User: A phenylalanine sits in a loop near the end of my target, a Streptococcus DJ-1/PfpI domain-containing protein. How does this nanobody meet it?

Target: MKKVLCIIYPNFSLYEITTLTSTLALSFDITIDYVASENSIVVSEDGLSCQPTKTLNQIRIEDYSCVILPGMVNIGPALQDEKLISFLRSLNEQDILIAAISSSGKFQSKSCPAR

Starting nanobody: QVQLQESGGGLVQAGGSLRVSCAASGRFSSDFTMAWFRQAPGKEREFLAAMTSDGRTEYGDSVRGRFTISRDYAKNSVDLQLDGLRPEDTAVYYCAAFLLSVRSGRLYFEYYWGQGTQVTVSS

Predicted starting complex, target first:
């Protein structure tokens, strides 16, 4: 059974992903890893303190069926995060489903398939 | 590919102003987020400003209120107005272009850098 990887980063849009993550976890009993570049608290756009379950250095992409990309509010911190940037470049080369969830004006998104 | 070319750097006295420009060419589109960074000798690259495709702006803490980013969609360029310059603003100023989109479940991520333009602020 493959897991779902959800990337989190400073000021990510938590509310945009909650319907999808709750459905995956509660209705389909799918494990979700919430992954950050560092093992430290990530604060969502609306102020919730989130402890990542893993870091980018602790995952293997082949363990996952889908990657969830929440909406990005703060561009500066993301553009300076070399681990995050490197990971995003590697996803260009992967045959893995990407679910990007945008709020108004950030980027276009489509669904991650439910199982 | 996208090519970025910075211009407008030079020597200016403290308290002065300068405008740096970044022209984008190649497979560039209005969907890119444009950003400015700088790097002084012996220091890490520092984020200065960004503008999204829909015109939203973001500034680094050290330059908020002194630097202004603007974008000319007709010329495919982005400018950074540098006001109230100080000797510690001396650096190479780099333009960057960033695109992150997902279509049909596939990620399209592009991130390009210019060659930089030198800004020197004398006391």
């Amino acid at each position: 059974m493959k897991k779902v990887l959800c990337i989190i980063y400073p000021n990510f849009s938590l509310y945009e992903i909650t319907t999808l993550t709750s459905t995956l976890a509660l209705s389909f009993d799918i494990t979700i890893d919430y992954v950050a570049s560092e093992n430290s608290i990530v604060v969502s756009e609306d102020g919730l303190s989130c402890q990542p379950t893993k870091t980018l250095n602790q995952i293997r992409i082949e363990d996952y069926s889908c990657v969830i990309l929440p909406g990005m509010v703060n561009i500066g911190p993301a553009l300076q995060d070399e681990k995050l940037i490197s990971f995003l470049r590697s996803l260009n080369e992967q045959d893995i489903l990407i679910a990007a969830i945008s709020s108004s004006g950030k980027f276009q998104s489509k669904s991650c398939p439910a199982r | 590919q996208v090519q970025l070319q910075e211009s407008g750097g030079g020597l200016v006295q403290a308290g002065g102003s300068l405008r740096v420009s970044c022209a984008a060419s190649g497979r560039f589109s209005s969907d890119f987020t444009m950003a400015w960074f700088r790097q002084a000798p012996g220091k890490e690259r520092e984020f200065l400003a960004a503008m999204t495709s829909d015109g939203r702006t973001e500034y680094g803490d050290s330059v908020r209120g002194r630097f202004t980013i603007s974008r000319d969609y007709a010329k495919n360029s982005v400018d950074l107005q540098l006001d109230g310059l100080r000797p510690e603003d001396t650096a190479v100023y780099y333009c960057a272009a960033f695109l992150l989109s997902v279509r049909s479940g596939r990620l399209y991520f592009e991130y390009y850098w210019g060659q930089g333009t030198q800004v020197t602020v004398s006391s």

Model: Numbering each chain sequentially, that is target Phe107, and binder Leu100 rests against it. More of CDR3 covers target Leu79, Ile85, Leu88 and Ile98, while CDR2 meets Ile75. All structures and outcomes here are computed predictions, untested by experiment.

User: Round 1 gives the binder T33I, E58D, Y108S and F109V. What happens?

Model: Thr33 and Glu58 touch target Ile75, Tyr108 grazes Asn92, and Phe109 covers Ile85, Leu88 and Arg89. Predicted affinity falls. Asp58 loses target Ile75, and Val109 loses Ile85 and a hydrogen bond to Asn92. Shorter reach may be responsible, though neither substitution is isolated.

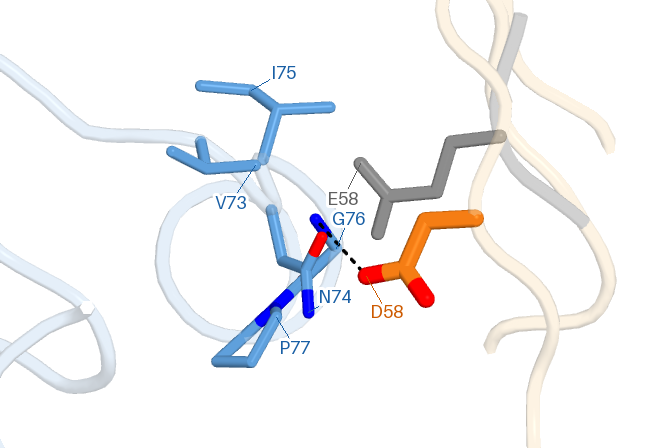
E58D beside target Asn74, Ile75 and Gly76, with the old side chain gray, the new orange and the target blue. Dashes in these pictures mark polar contacts in a single prediction; the text counts only contacts that most of the models share.

User: And F109I alone, replacing the ring on target Ile85, Leu88 and Arg89?

Model: It scores below the start. Ile109 misses target Ile85 and Asn92, the pose shifts, and binder Glu58 loses its hydrogen bonds. Spanning this helical patch probably takes more than a small hydrophobic group.

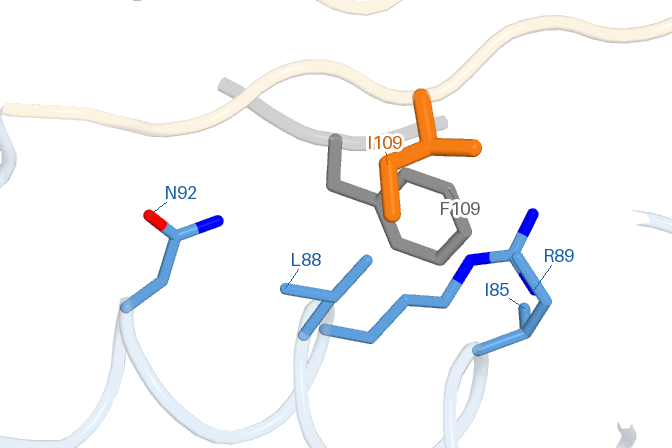
F109I among target Ile85, Leu88, Arg89 and Asn92.

User: What about A35F, L100M, L107S and F109I?

Model: Ala35 grazes target Leu79, Leu100 meets Phe107, and binder Leu107 and Phe109 share target Leu88. The modelled interaction gets much weaker, with no reliable pose. Stripping hydrophobic bulk from CDR3 may contribute.

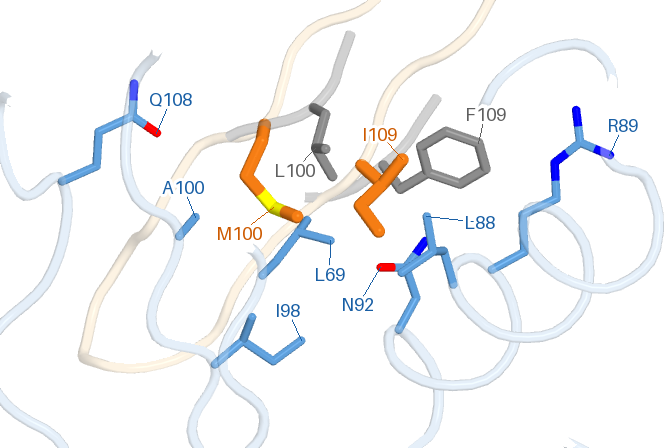
F109I and L100M near target Leu69, Leu88 and Arg89.

User: How do G105I, R106W, L107S and F109K fare?

Model: Gly105 pairs backbones with target Ile98, Arg106 grazes it, and Leu107 and Phe109 cover the target's Leu88 patch. This is a far poorer predicted binder and cannot be placed with confidence. Serine and lysine plausibly suit that greasy surface badly.

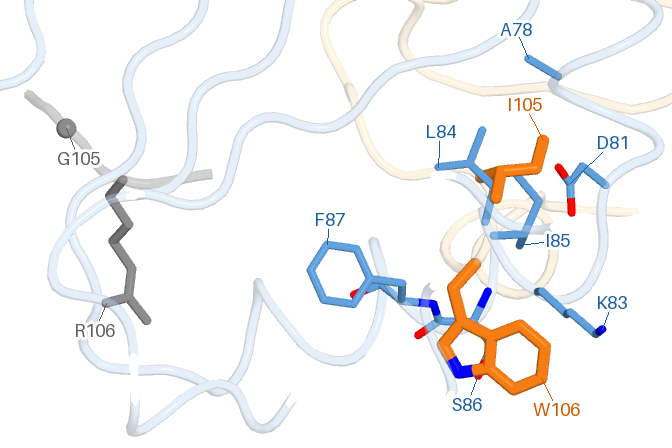
G105I and R106W overlaid on the earlier pose, with target Leu84, Ile85 and Phe87.

User: L107Y changes the leucine touching target Leu88, Leu91 and Ile98. What follows?

Model: Predicted affinity rises, making this the incumbent. Tyr107 lies against target Leu91, Asn92 and Ile98 and hydrogen-bonds to the Leu88 backbone. A ring with a polar tip seems to suit this spot, outweighing the loss of binder Gly105's backbone bond.

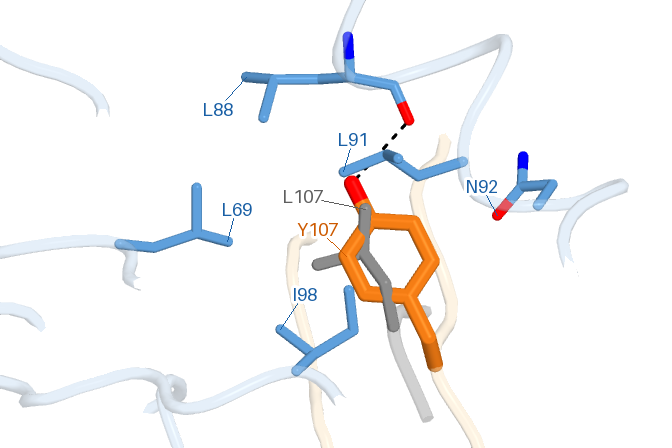
L107Y among target Leu88, Leu91, Asn92 and Ile98.

User: Suppose we add D31N, R103G, G105R and F109Y?

Model: Asp31 has no stable partner, Arg103 and Gly105 graze target Gln108 and Lys110, and Phe109 holds its helical patch. Predicted affinity falls sharply, leaving no trustworthy pose. A hydroxyl at binder position 109 might fit poorly, but the cause is unresolved.

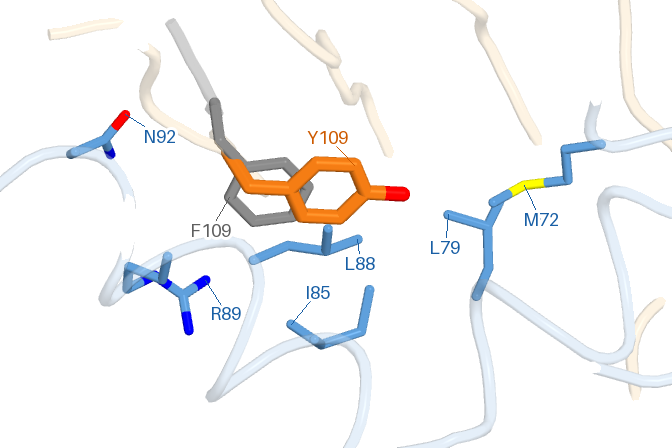
F109Y overlaid on the earlier pose, near target Ile85, Leu88 and Arg89.

User: What of Y108K, where tyrosine only brushes target Asn92?

Model: It scores above the incumbent and is carried forward. Lys108 brushes the same residue, so the contacts do not explain the gain.

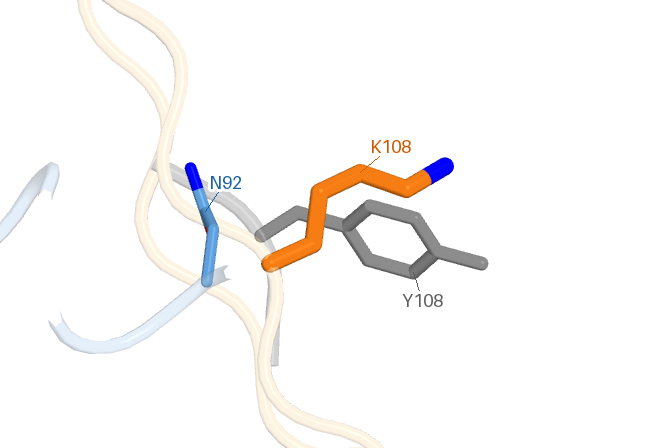
Y108K beside target Asn92.

User: Round 8 brings T52Y, R56D, S101E and R103S. How does it go?

Model: Thr52 grazes target Ile75, Arg56 bonds to the target Val73 backbone, and Ser101 and Arg103 lack steady partners. The modelled interaction gets stronger, and all four stay. In a shifted pose, Tyr52 bonds to the target Ile75 backbone and leans on Lys106, which forms a salt bridge with binder Asp56. Glu101 meets target Cys112, Ser103 grazes it, and binder Leu100 pairs backbones with target Ser109. Added packing and charge pairing may both help, but no substitution earns sole credit.

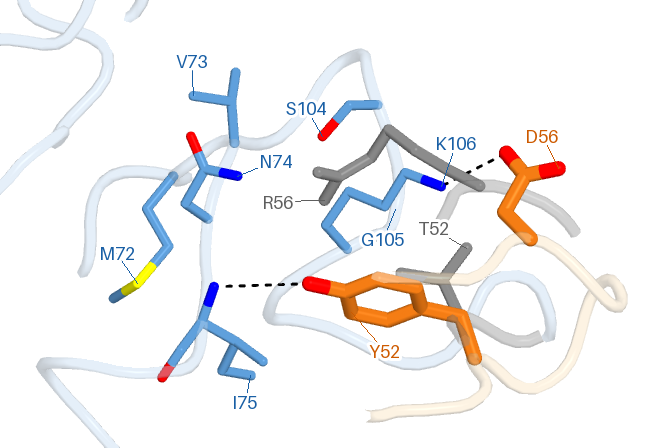
T52Y and R56D near target Val73, Ile75 and Lys106.

User: What does L100P do, given that leucine's contacts with target Phe107 and Ser109?

Model: It is predicted to diminish binding greatly. Pro100 hardly reaches target Phe107, and both the backbone pairing and the Lys106 salt bridge disappear. Proline lacks an amide hydrogen and constrains the backbone, which likely distorts the loop.

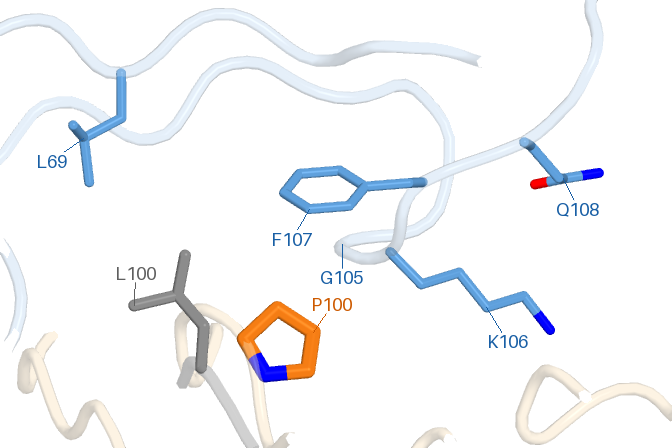
L100P near target Leu69, Lys106 and Phe107.

User: And R106D, at a binder arginine with no stable partner?

Model: Predicted affinity is about level, so the incumbent stays. Asp106 also finds no partner, which probably explains why reversing the charge matters little.

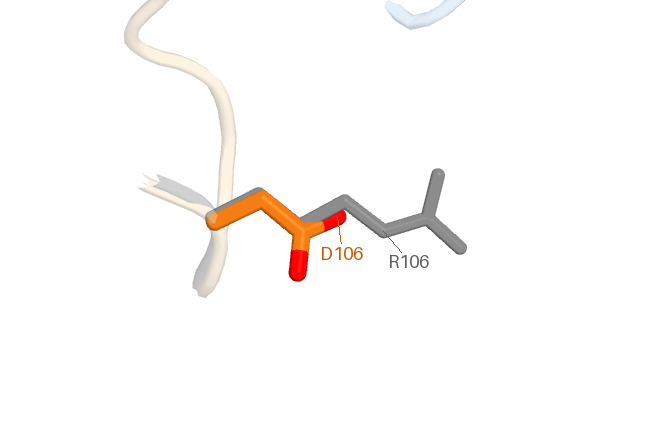
R106D, with no target residue close enough to draw.

User: How about S104G, where serine skims target Arg115?

Model: It scores about the same and is not kept. Gly104 loses that glancing contact, which apparently contributes little.

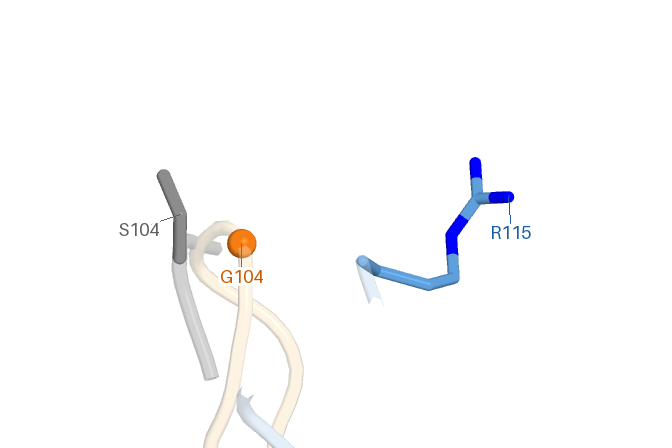
S104G near target Arg115.

User: F98N replaces a ring touching target Ile75, Leu79 and Phe107. The result?

Model: The modelled interaction holds steady, and the incumbent remains. Asn98 keeps only target Leu79, but binder Glu58 and Leu100 gain contacts that may compensate.

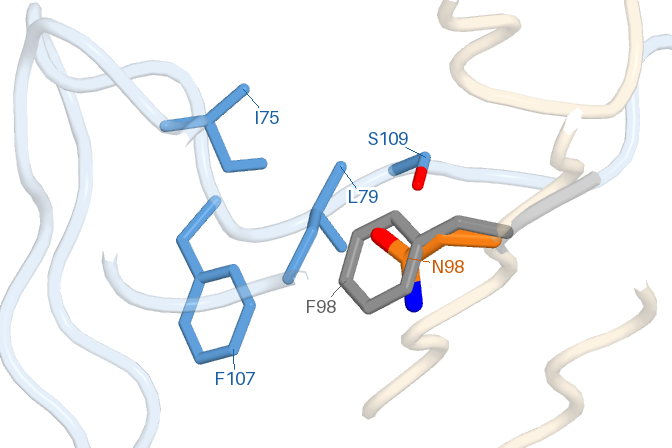
F98N among target Ile75, Leu79 and Phe107.

User: What comes of Y111D?

Model: Tyr111 lies on target Leu79 and Ile85, with hydrogen bonds to Leu79 and Arg89. Predicted affinity barely moves, so tyrosine stays. Asp111 forms a salt bridge with target Arg89, perhaps offsetting the lost packing.

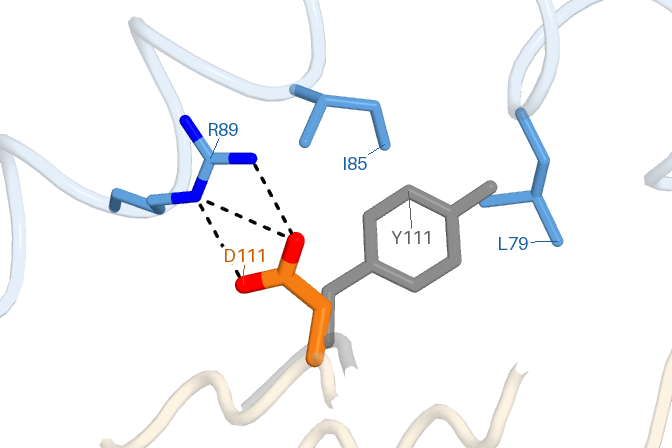
Y111D near target Leu79, Ile85 and Arg89.

User: And K108T, at the lysine brushing target Asn92?

Model: It is a comparable predicted binder and is not adopted. Thr108 makes the same light contact, suggesting that positive charge is unnecessary here.

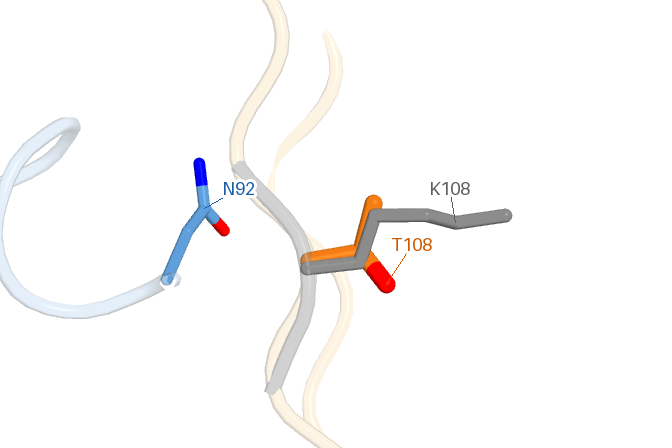
K108T beside target Asn92.

User: Round 15 combines D31K, T33V, L100I and Y107W. What happens?

Model: Asp31 and Thr33 skim the target loop around Phe107, where binder Leu100 sits, and Tyr107 bonds to target Leu88. The variant scores below the incumbent. Lys31 has no stable partner, Val33 grazes target Ile75, and Trp107 adds contacts, including target Leu69. However, the pose shifts and Ile100 loses the pairing with target Ser109. Extra local packing may come at the expense of the loop's overall fit.

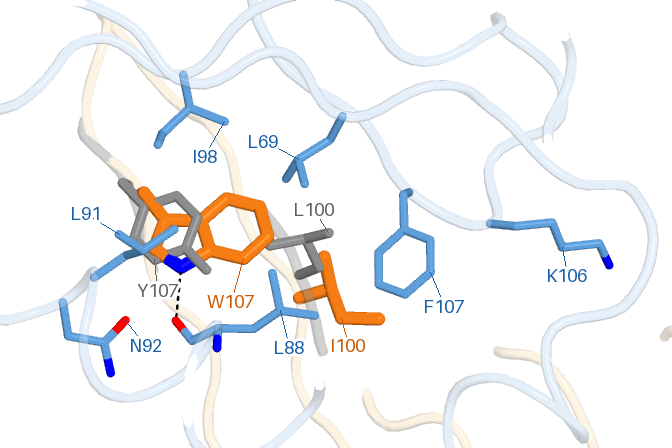
Y107W and L100I near target Leu69, Leu88, Asn92 and Phe107.

User: What about D31E, A35K, D54P and L100V?

Model: The old residues graze target Ser109, graze Leu79, touch Lys110 and touch Phe107, respectively. Predicted affinity falls steeply, and no dependable pose emerges. Lysine at the usually inward-facing binder position 35 could disturb the fold, although any of these substitutions might contribute.

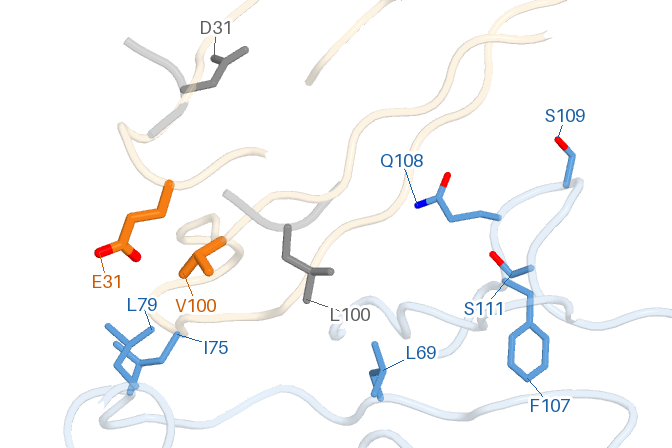
L100V and D31E near target Phe107, Ser109 and Ser111.

User: D56Y replaces the aspartate paired with target Lys106. How does that fare?

Model: Predicted binding is essentially unchanged, and the incumbent stands. Tyr56 makes no lasting contact, so the salt bridge appears dispensable.

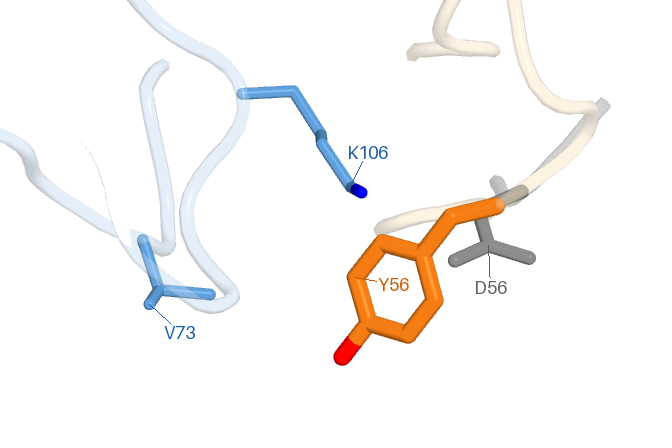
D56Y near target Val73 and Lys106.

User: And D54E, E58M, L100K and V102M?

Model: Asp54 touches target Lys110, Glu58 bonds to the target backbone at Ile75 and Gly76, Leu100 meets target Phe107, and Val102 covers target Ile98 and Ala100. The modelled interaction gets far weaker, with the pose uncertain. Losing the carboxylate at 58 and bringing charge to a hydrophobic contact are plausible, unseparated causes.

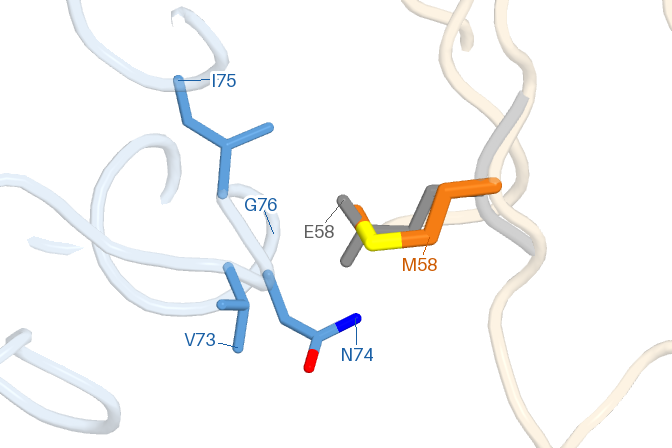
E58M overlaid on the earlier pose, beside target Asn74, Ile75 and Gly76.

User: Which design comes out best overall?

Model: The round 8 incumbent, carrying T52Y, R56D, S101E, R103S, L107Y and Y108K, is a far better predicted binder than the start, with a confidently modelled interface.

Its sequence: QVQLQESGGGLVQAGGSLRVSCAASGRFSSDFTMAWFRQAPGKEREFLAAMYSDGDTEYGDSVRGRFTISRDYAKNSVDLQLDGLRPEDTAVYYCAAFLLEVSSGRYKFEYYWGQGTQVTVSS

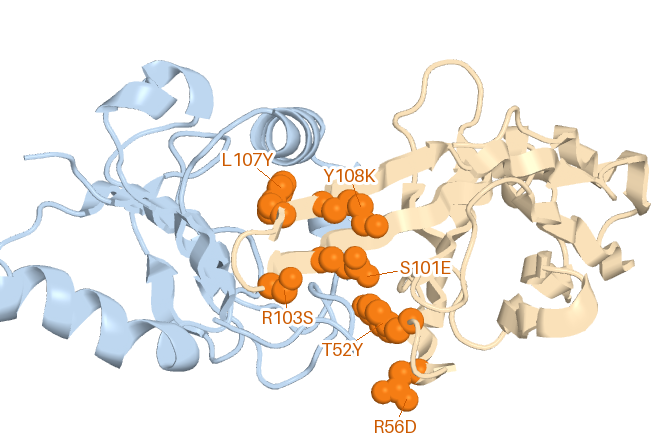
The final complex, with the target pale blue, the binder pale orange and side chains differing from the start as orange spheres.

User: So what does this target want from a binder?

Model: The predictions favor hydrophobic packing from CDR3, supported by hydrogen bonds to the target backbone. Single substitutions give the clearest evidence: tyrosine at binder position 107 to reach the target Leu88 backbone, phenylalanine at 109 to span target Ile85, Leu88 and Arg89, and leucine over proline at 100 to meet target Phe107 and Ser109. Binder Tyr52 and Glu58 appear to suit the backbone around target Ile75, though that evidence comes from combined substitutions.

Binder positions 56, 98, 104, 106, 108 and 111 each tolerate a replacement, even where contacts are lost. The predictions argue against shrinking binder Phe109 or putting proline at 100 and, less certainly, against bringing small polar or charged side chains to positions 100, 107 and 109.